A tyrosine on one of the target's helices sat in the middle of the binding site, with a valine and a leucine to either side and arginines nearby. The target was a MerR family transcriptional regulator from Desulfovibrio, and the binder was a 63-residue minibinder. All structures and changes in binding were computed, not measured.

Target sequence: MRIGEVAKISRCPAVTIRYYEKIGLLPNAKRTASNYRIYDQNDLERLRFIRHCRNHGMSLADIEKLLSLKDDDGVLHDGDIVAIVESHRKNIKAQIASLTALLRKLDDLVADPAGGKEKGDRIMETLGAPCPACSDYARFPHDPS

Starting binder: SERERRLREGLRQARDQFELMMRMAAEAAADPGGDDSPQDVAAFIELAREILAERVAETYRNQ

Predicted complex (target, then binder):
Amino acid sequence: MRIGEVAKISRCPAVTIRYYEKIGLLPNAKRTASNYRIYDQNDLERLRFIRHCRNHGMSLADIEKLLSLKDDDGVLHDGDIVAIVESHRKNIKAQIASLTALLRKLDDLVADPAGGKEKGDRIMETLGAPCPACSDYARFPHDPS
Amino acid sequence: SERERRLREGLRQARDQFELMMRMAAEAAADPGGDDSPQDVAAFIELAREILAERVAETYRNQ
Repeated sequence: MRIGEVAKISRCPAVTIRYYEKIGLLPNAKRTASNYRIYDQNDLERLRFIRHCRNHGMSLADIEKLLSLKDDDGVLHDGDIVAIVESHRKNIKAQIASLTALLRKLDDLVADPAGGKEKGDRIMETLGAPCPACSDYARFPHDPS
Repeated sequence: SERERRLREGLRQARDQFELMMRMAAEAAADPGGDDSPQDVAAFIELAREILAERVAETYRNQ
């Protein structure tokens, strides 16, 4: 399968597949005599696994750990799998805490508009929103597609 | 301090990964006959933002 076909079947954009190859999460694709990337059924299954884990909020670091356990064919200890799952759960809890703290800052801003401009600038920095002077990101504020 | 050095290095690595992904997004967008639609490039950019947030959070957690 070429990259366009694999991208369609896996529902993973071709640029994302190339990124996963670049960082080593997916093995480098074999090439045809014409230098086109060729992907097999194992590549497709690996991409679907990565996409599934990402959809459940798992970090790339944890996905890499799970993939390395799957690749080794060795005896996997339940403790290793449990540790990865527990690390993911702790990360989710940390994200909830961070968003909860942000929500409190927004509540304070609404309750005290006299100080709102300076607080608003800090909140925008905290949200990771593009700086108005950093125009490249301002045009694409993660516009939903 | 050693802690501050690890923080700066972790944040630098997170920024470098984000810059790599932005370069890849720009290359994909510049290829009108390629395998990536504008929607695919937009999805990749969203992934880049998620990964940046993850890397930054991991950097502070691993103090």

The starting binder surrounded that tyrosine, Tyr19, with Gln17, Met21 and Met24 from its first helix and Phe44 and Ile51 from its second. Each variant made one binder substitution in the working design, the best so far, and was compared with it.

## Ile51 to Phe

Per the model, Ile51 to Phe probably impaired recognition of the target. Ile51, in the second helix, had packed against the target's Tyr19 and Leu60. The variant could not be placed with confidence, perhaps because a rigid ring fitted that space poorly.

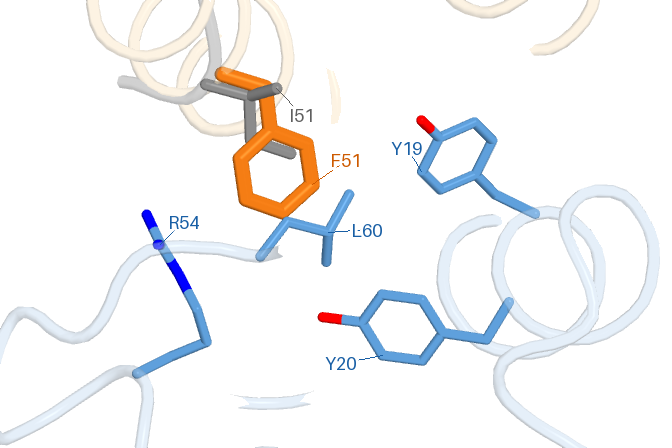
Ile51 to Phe near the target's Tyr19, Tyr20, Arg54 and Leu60, with the old side chain gray, the new one orange and target residues blue. Here and below, any dashes link polar atoms that lie close in one sampled model; the description keeps to bonds found in a majority of the models.

## Asp40 to Asn

In the Asp40 to Asn variant, the predicted interaction was greatly weakened. Asp40, in the second helix, had rested on the target's Pro13, and no reliable pose emerged without it. Asn is similar in size but neutral, so the charge may have mattered, though that contact does not show why.

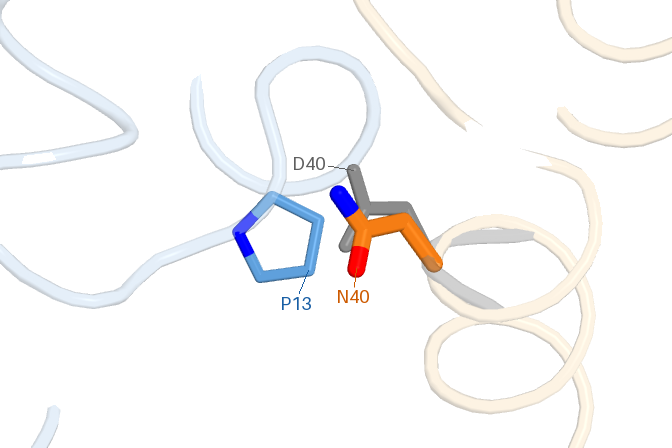
Asp40 to Asn, overlaid on the earlier pose, beside the target's Pro13.

## Asp36 to Ile

The modeling suggested that Asp36 to Ile loosened binding. This loop aspartate had packed on the target's Ala14 and Val15, hydrogen-bonded to their backbone and formed a salt bridge with Arg18. Ile can make neither polar interaction, which may explain why the pose became uncertain.

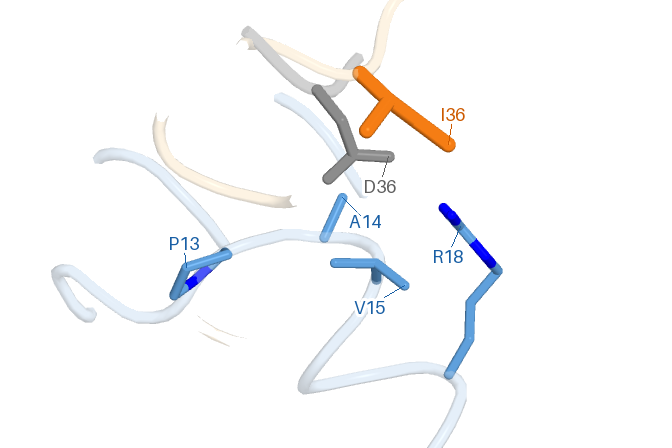
Asp36 to Ile, overlaid on the earlier pose, with the target's Pro13, Ala14, Val15 and Arg18.

## Leu47 to Val

Leu47 to Val was predicted to impair recognition severely. Leu47, in the second helix, had only grazed the target's Thr16, Tyr20 and Arg54, yet the variant had no dependable pose. Shorter and less suited to a helix, Val may have left a gap or unsettled the binder.

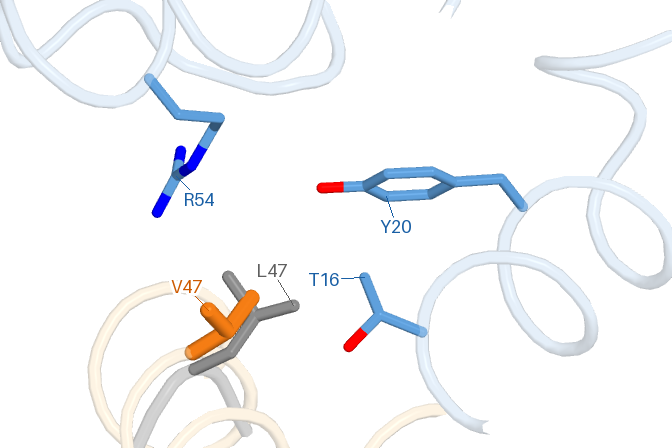
Leu47 to Val, overlaid on the earlier pose, near the target's Thr16, Tyr20 and Arg54.

## Arg61 to Ala

With Arg61 changed to Ala, the computed interaction was greatly strengthened. Arg61, near the end of the second helix, had only brushed the target's Asn91, and Ala made no lasting contact, so the contacts leave the gain unexplained. This variant became the working design.

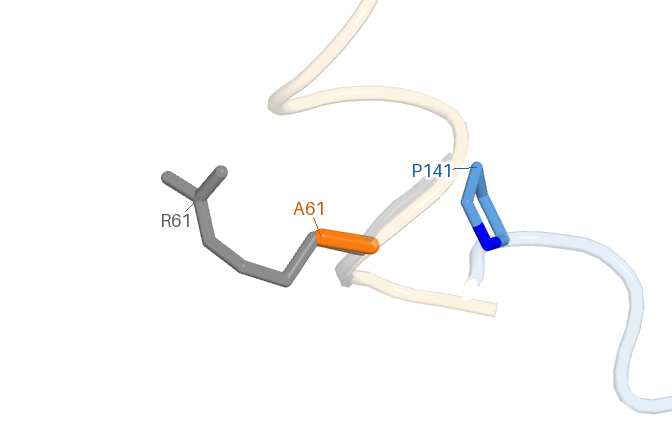
Arg61 to Ala near the target's Pro141, with the old binder overlaid on the new pose.

## Ile51 to Val

The modeled complex suggested that Ile51 to Val left binding about the same. Val still packed on the target's Leu60 but no longer reached Tyr19, so that second contact appeared dispensable. The working design kept Ile.

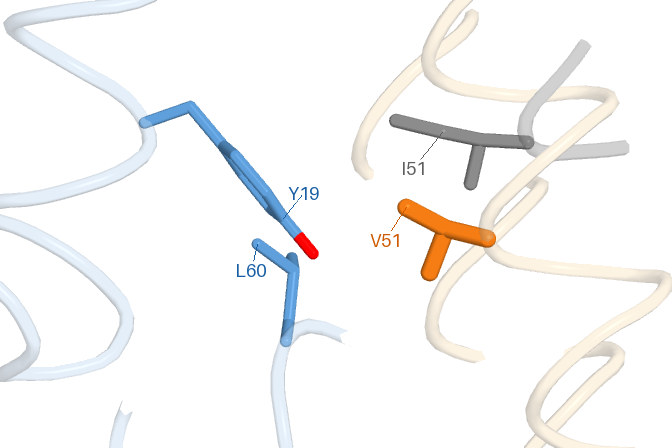
Ile51 to Val beside the target's Tyr19 and Leu60.

## Gln17 to Glu

Per the model, Gln17 to Glu probably enhanced recognition. Glu kept the hydrogen bond from the first helix to the target's Tyr19, although both it and the binder's Ile51 stopped packing on the ring. A carboxylate may accept the tyrosine's hydrogen bond more strongly than an amide does. Glu17 was carried forward.

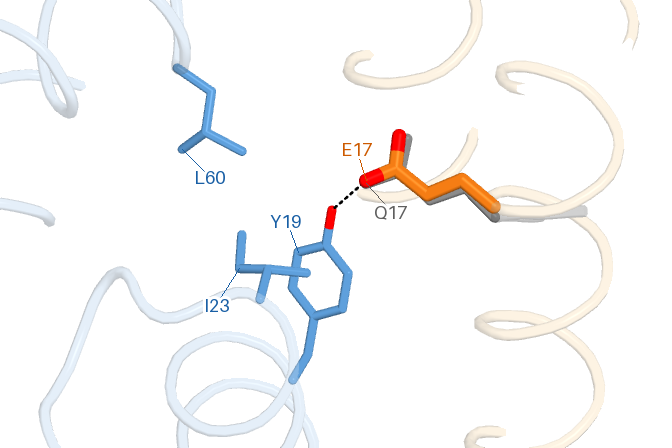
Gln17 to Glu with the target's Tyr19, Ile23 and Leu60.

## Ala57 to Arg

In the Ala57 to Arg variant, the predicted interaction was much weaker. Neither residue at this second-helix position held a contact with the target, so the contacts offer no explanation.

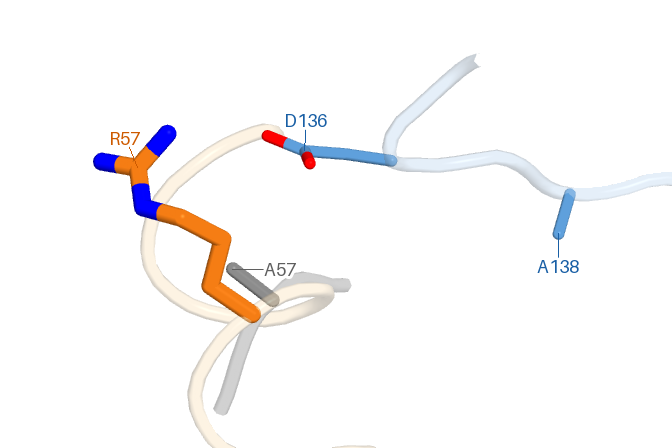
Ala57 to Arg near the target's Asp136 and Ala138.

## Ala43 to Gln

Modeling suggested that Ala43 to Gln made little difference to binding. From the second helix, the longer Gln packed on the target's Pro13, which Ala had only skimmed. The added contact brought no evident benefit, and Ala stayed.

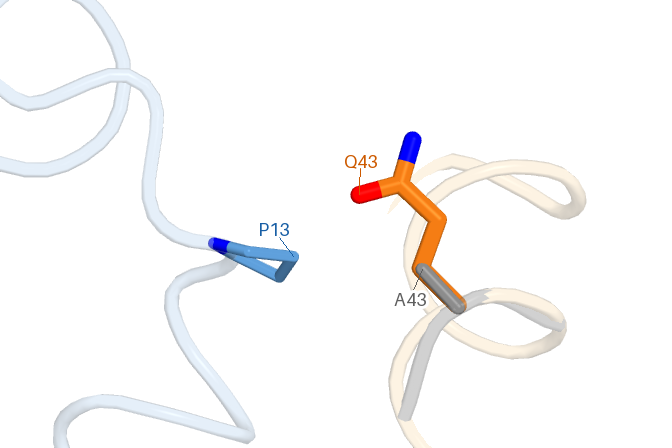
Ala43 to Gln beside the target's Pro13.

## Asp16 to Glu

Asp16 to Glu was predicted to leave recognition intact. The substitution conserved the charge at a first-helix position where neither side chain engaged the target. It was not adopted.

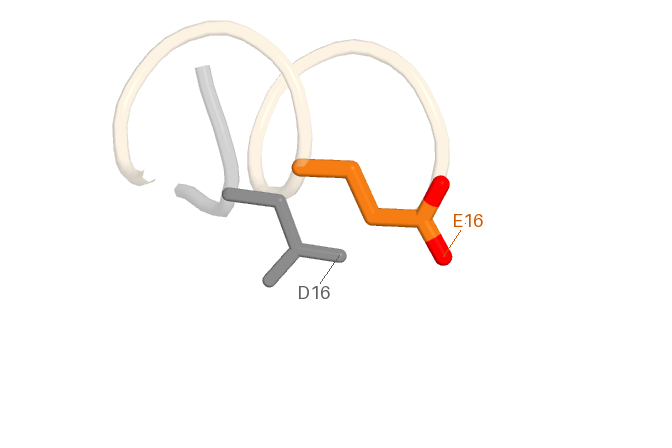
Asp16 to Glu, with no target residue close enough to draw.

## Ile51 to Leu

With Leu in place of Ile51, the computed interaction was weakened. Leu packed on the target's Tyr19 as well as Leu60, but the binder shifted. Its Glu54 lost both its packing on the target's Ser59 and a hydrogen bond it had by then formed with the Leu60 backbone. Branching close to the backbone, as in Ile and Val, may seat this helix better.

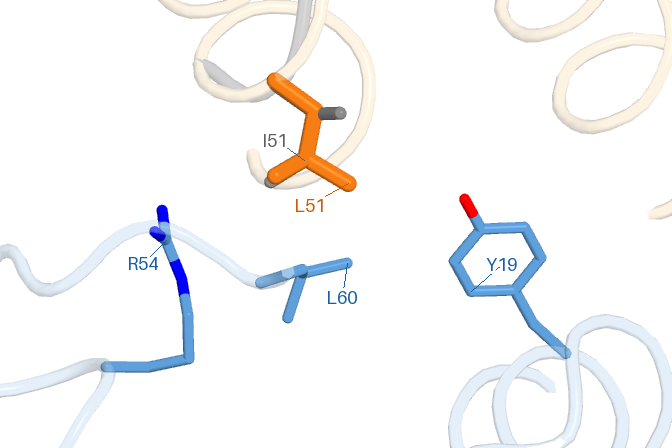
Ile51 to Leu with the target's Tyr19, Arg54 and Leu60, the old binder overlaid on the new pose.

## Glu17 to Met

The modeled complex suggested that Glu17 to Met loosened binding. Met packed on the target's Tyr19 and Ile23, and the binder's Ile51 regained Tyr19, but the hydrogen bond was gone. That bond was apparently worth more than the extra nonpolar contact.

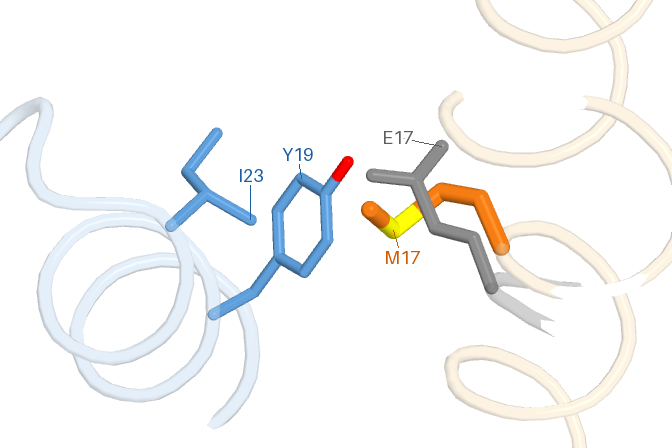
Glu17 to Met beside the target's Tyr19 and Ile23.

## Leu20 to Trp

Per the model, Leu20 to Trp probably left recognition about as it was. Leu20, in the first helix, had lain against the target's Lys22. Trp also covered Tyr19 and Ile23, but the pose moved, possibly offsetting the broader contact. Leu was retained.

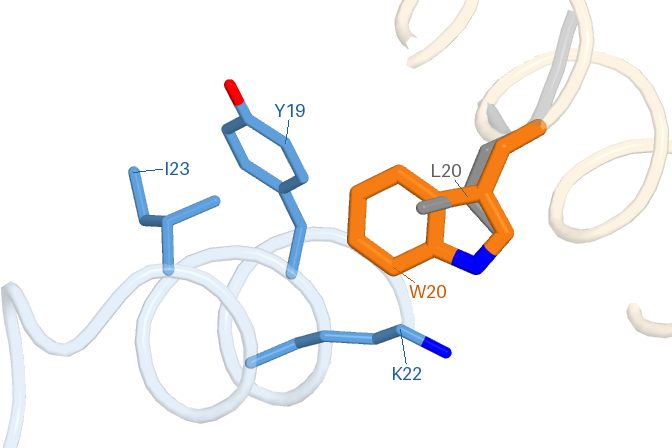
Leu20 to Trp with the target's Tyr19, Lys22 and Ile23, the old binder overlaid on the new pose.

## Glu54 to Lys

In the Glu54 to Lys variant, the predicted interaction was sharply weakened. Glu54, in the second helix, had formed a salt bridge with the target's Arg54, packed on Ser59 and hydrogen-bonded to the Leu60 backbone. Lys merely grazed Ser59, and the binder shifted, bringing its Asp35 onto the target's Ile3 and its Ile51 onto Tyr19. Losing the carboxylate probably outweighed those additions.

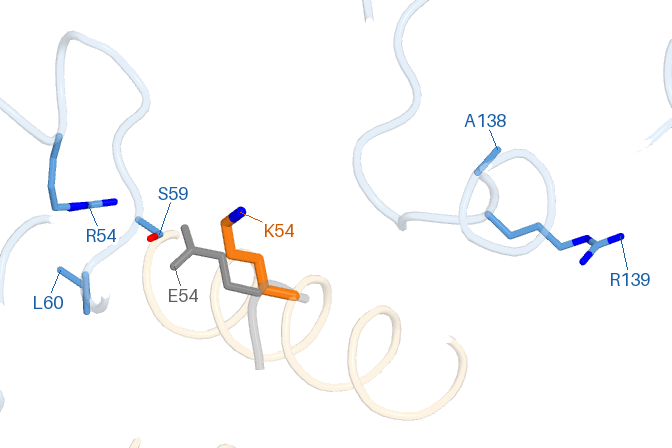
Glu54 to Lys near the target's Arg54, Ser59 and Leu60.

## Phe44 to Asp

Modeling suggested that Phe44 to Asp loosened binding drastically. From the second helix, the ring had covered the target's Val15, Thr16 and Tyr19. The variant had no trustworthy pose, plausibly because a small, charged side chain cannot cover such a largely nonpolar patch.

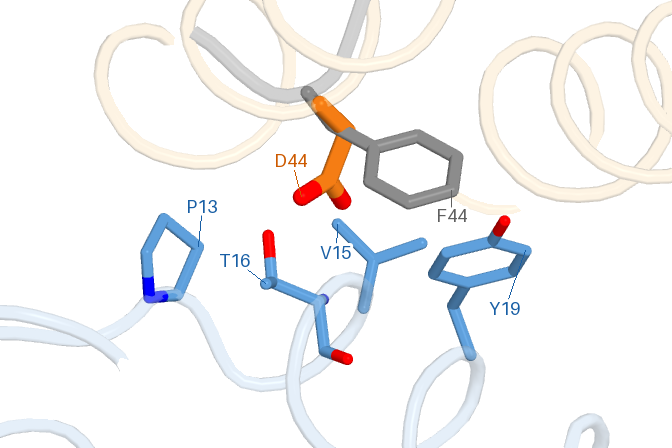
Phe44 to Asp, overlaid on the earlier pose, with the target's Pro13, Val15, Thr16 and Tyr19.

## Arg55 to Val

Arg55 to Val was predicted to impair recognition. Arg55, in the second helix, had lightly touched the target's Tyr19, Leu60 and Ala61, whereas Val held no contact. The pose shifted and the binder's Glu54 lost its hydrogen bond to the Leu60 backbone, so Arg55 may have helped position its neighbor.

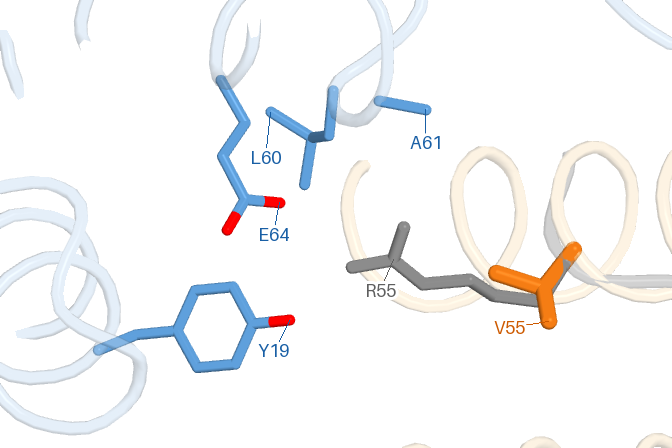
Arg55 to Val near the target's Tyr19, Leu60, Ala61 and Glu64.

## Ile51 to Glu

With Glu replacing Ile51, the computed interaction was weakened. Glu51 packed on the target's Leu60, hydrogen-bonded to its backbone and formed a salt bridge with Arg54. However, the binder moved and its Glu54 lost those same two polar interactions. The new acid seemingly displaced the existing one while sacrificing a nonpolar side chain.

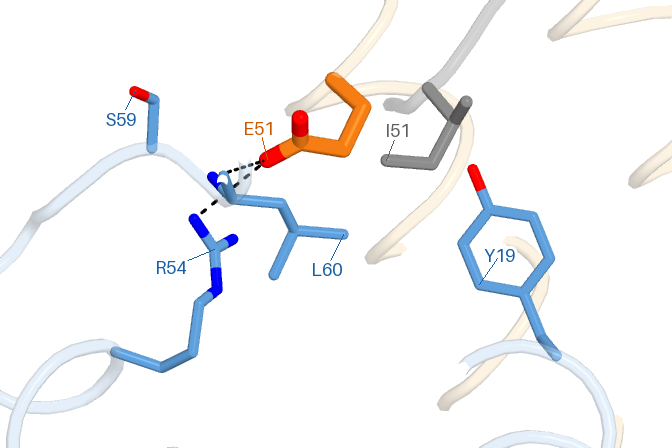
Ile51 to Glu with the target's Tyr19, Arg54, Ser59 and Leu60.

## Glu54 to Val

The modeled complex suggested that Glu54 to Val greatly loosened binding. Contacts from this position to the target's Arg54, Ser59 and Leu60 vanished. In the shifted pose, Val only brushed the target's Gln95, while the binder's Ile51 regained Tyr19. Since neutral Val and positive Lys both fared badly, the missing carboxylate was the likely cause.

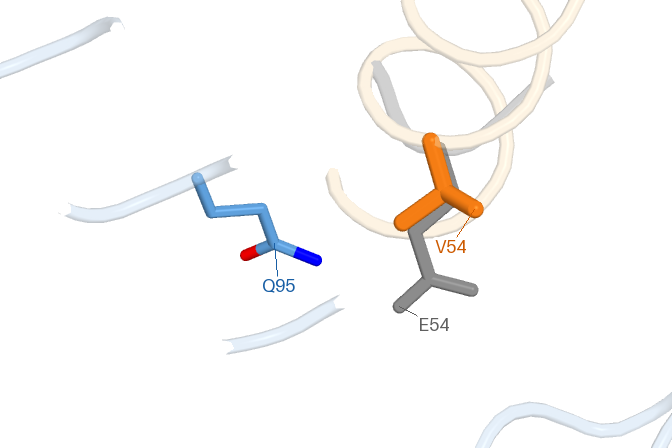
Glu54 to Val near the target's Gln95, with the old binder overlaid on the new pose.

## The final design

The best design carried Arg61 to Ala and Gln17 to Glu. It was predicted to bind far better than the starting binder, with a confidently modeled interface.

Final binder: SERERRLREGLRQARDEFELMMRMAAEAAADPGGDDSPQDVAAFIELAREILAERVAETYANQ

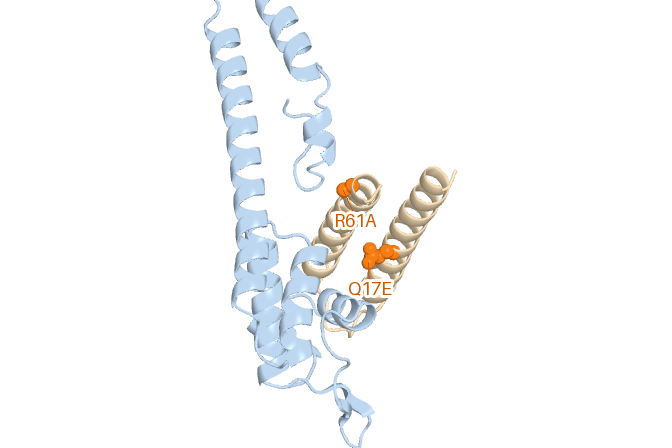
The final complex, with the target pale blue, the binder pale orange and its substituted Glu17 and Ala61 side chains as orange spheres.

## What the target favored

The predictions favored acidic binder residues around a nonpolar center. Asp36 met the target's Arg18 and the backbone of Ala14 and Val15, Glu54 met Arg54 and the Leu60 backbone, and Glu17 hydrogen-bonded to Tyr19. Asp was also preferred to Asn at binder position 40.

In the center, the model favored the binder's Phe44 over the target's Val15, Thr16 and Tyr19, Leu at position 47, and Ile or Val at 51 against the target's Leu60. The binder's Met21, Met24, Ala28 and Glu50 also made contacts but were never varied. Further along the second helix, Arg was preferred to Val at 55, and Ala to Arg at 57 and 61.

The predictions argued against removing the favored acids, putting Asp at 44, or placing Phe, Leu or Glu at 51. Extra packing from positions 20 and 43 gained nothing, and new contacts did not pay when they cost a hydrogen bond from Glu17 or Glu54.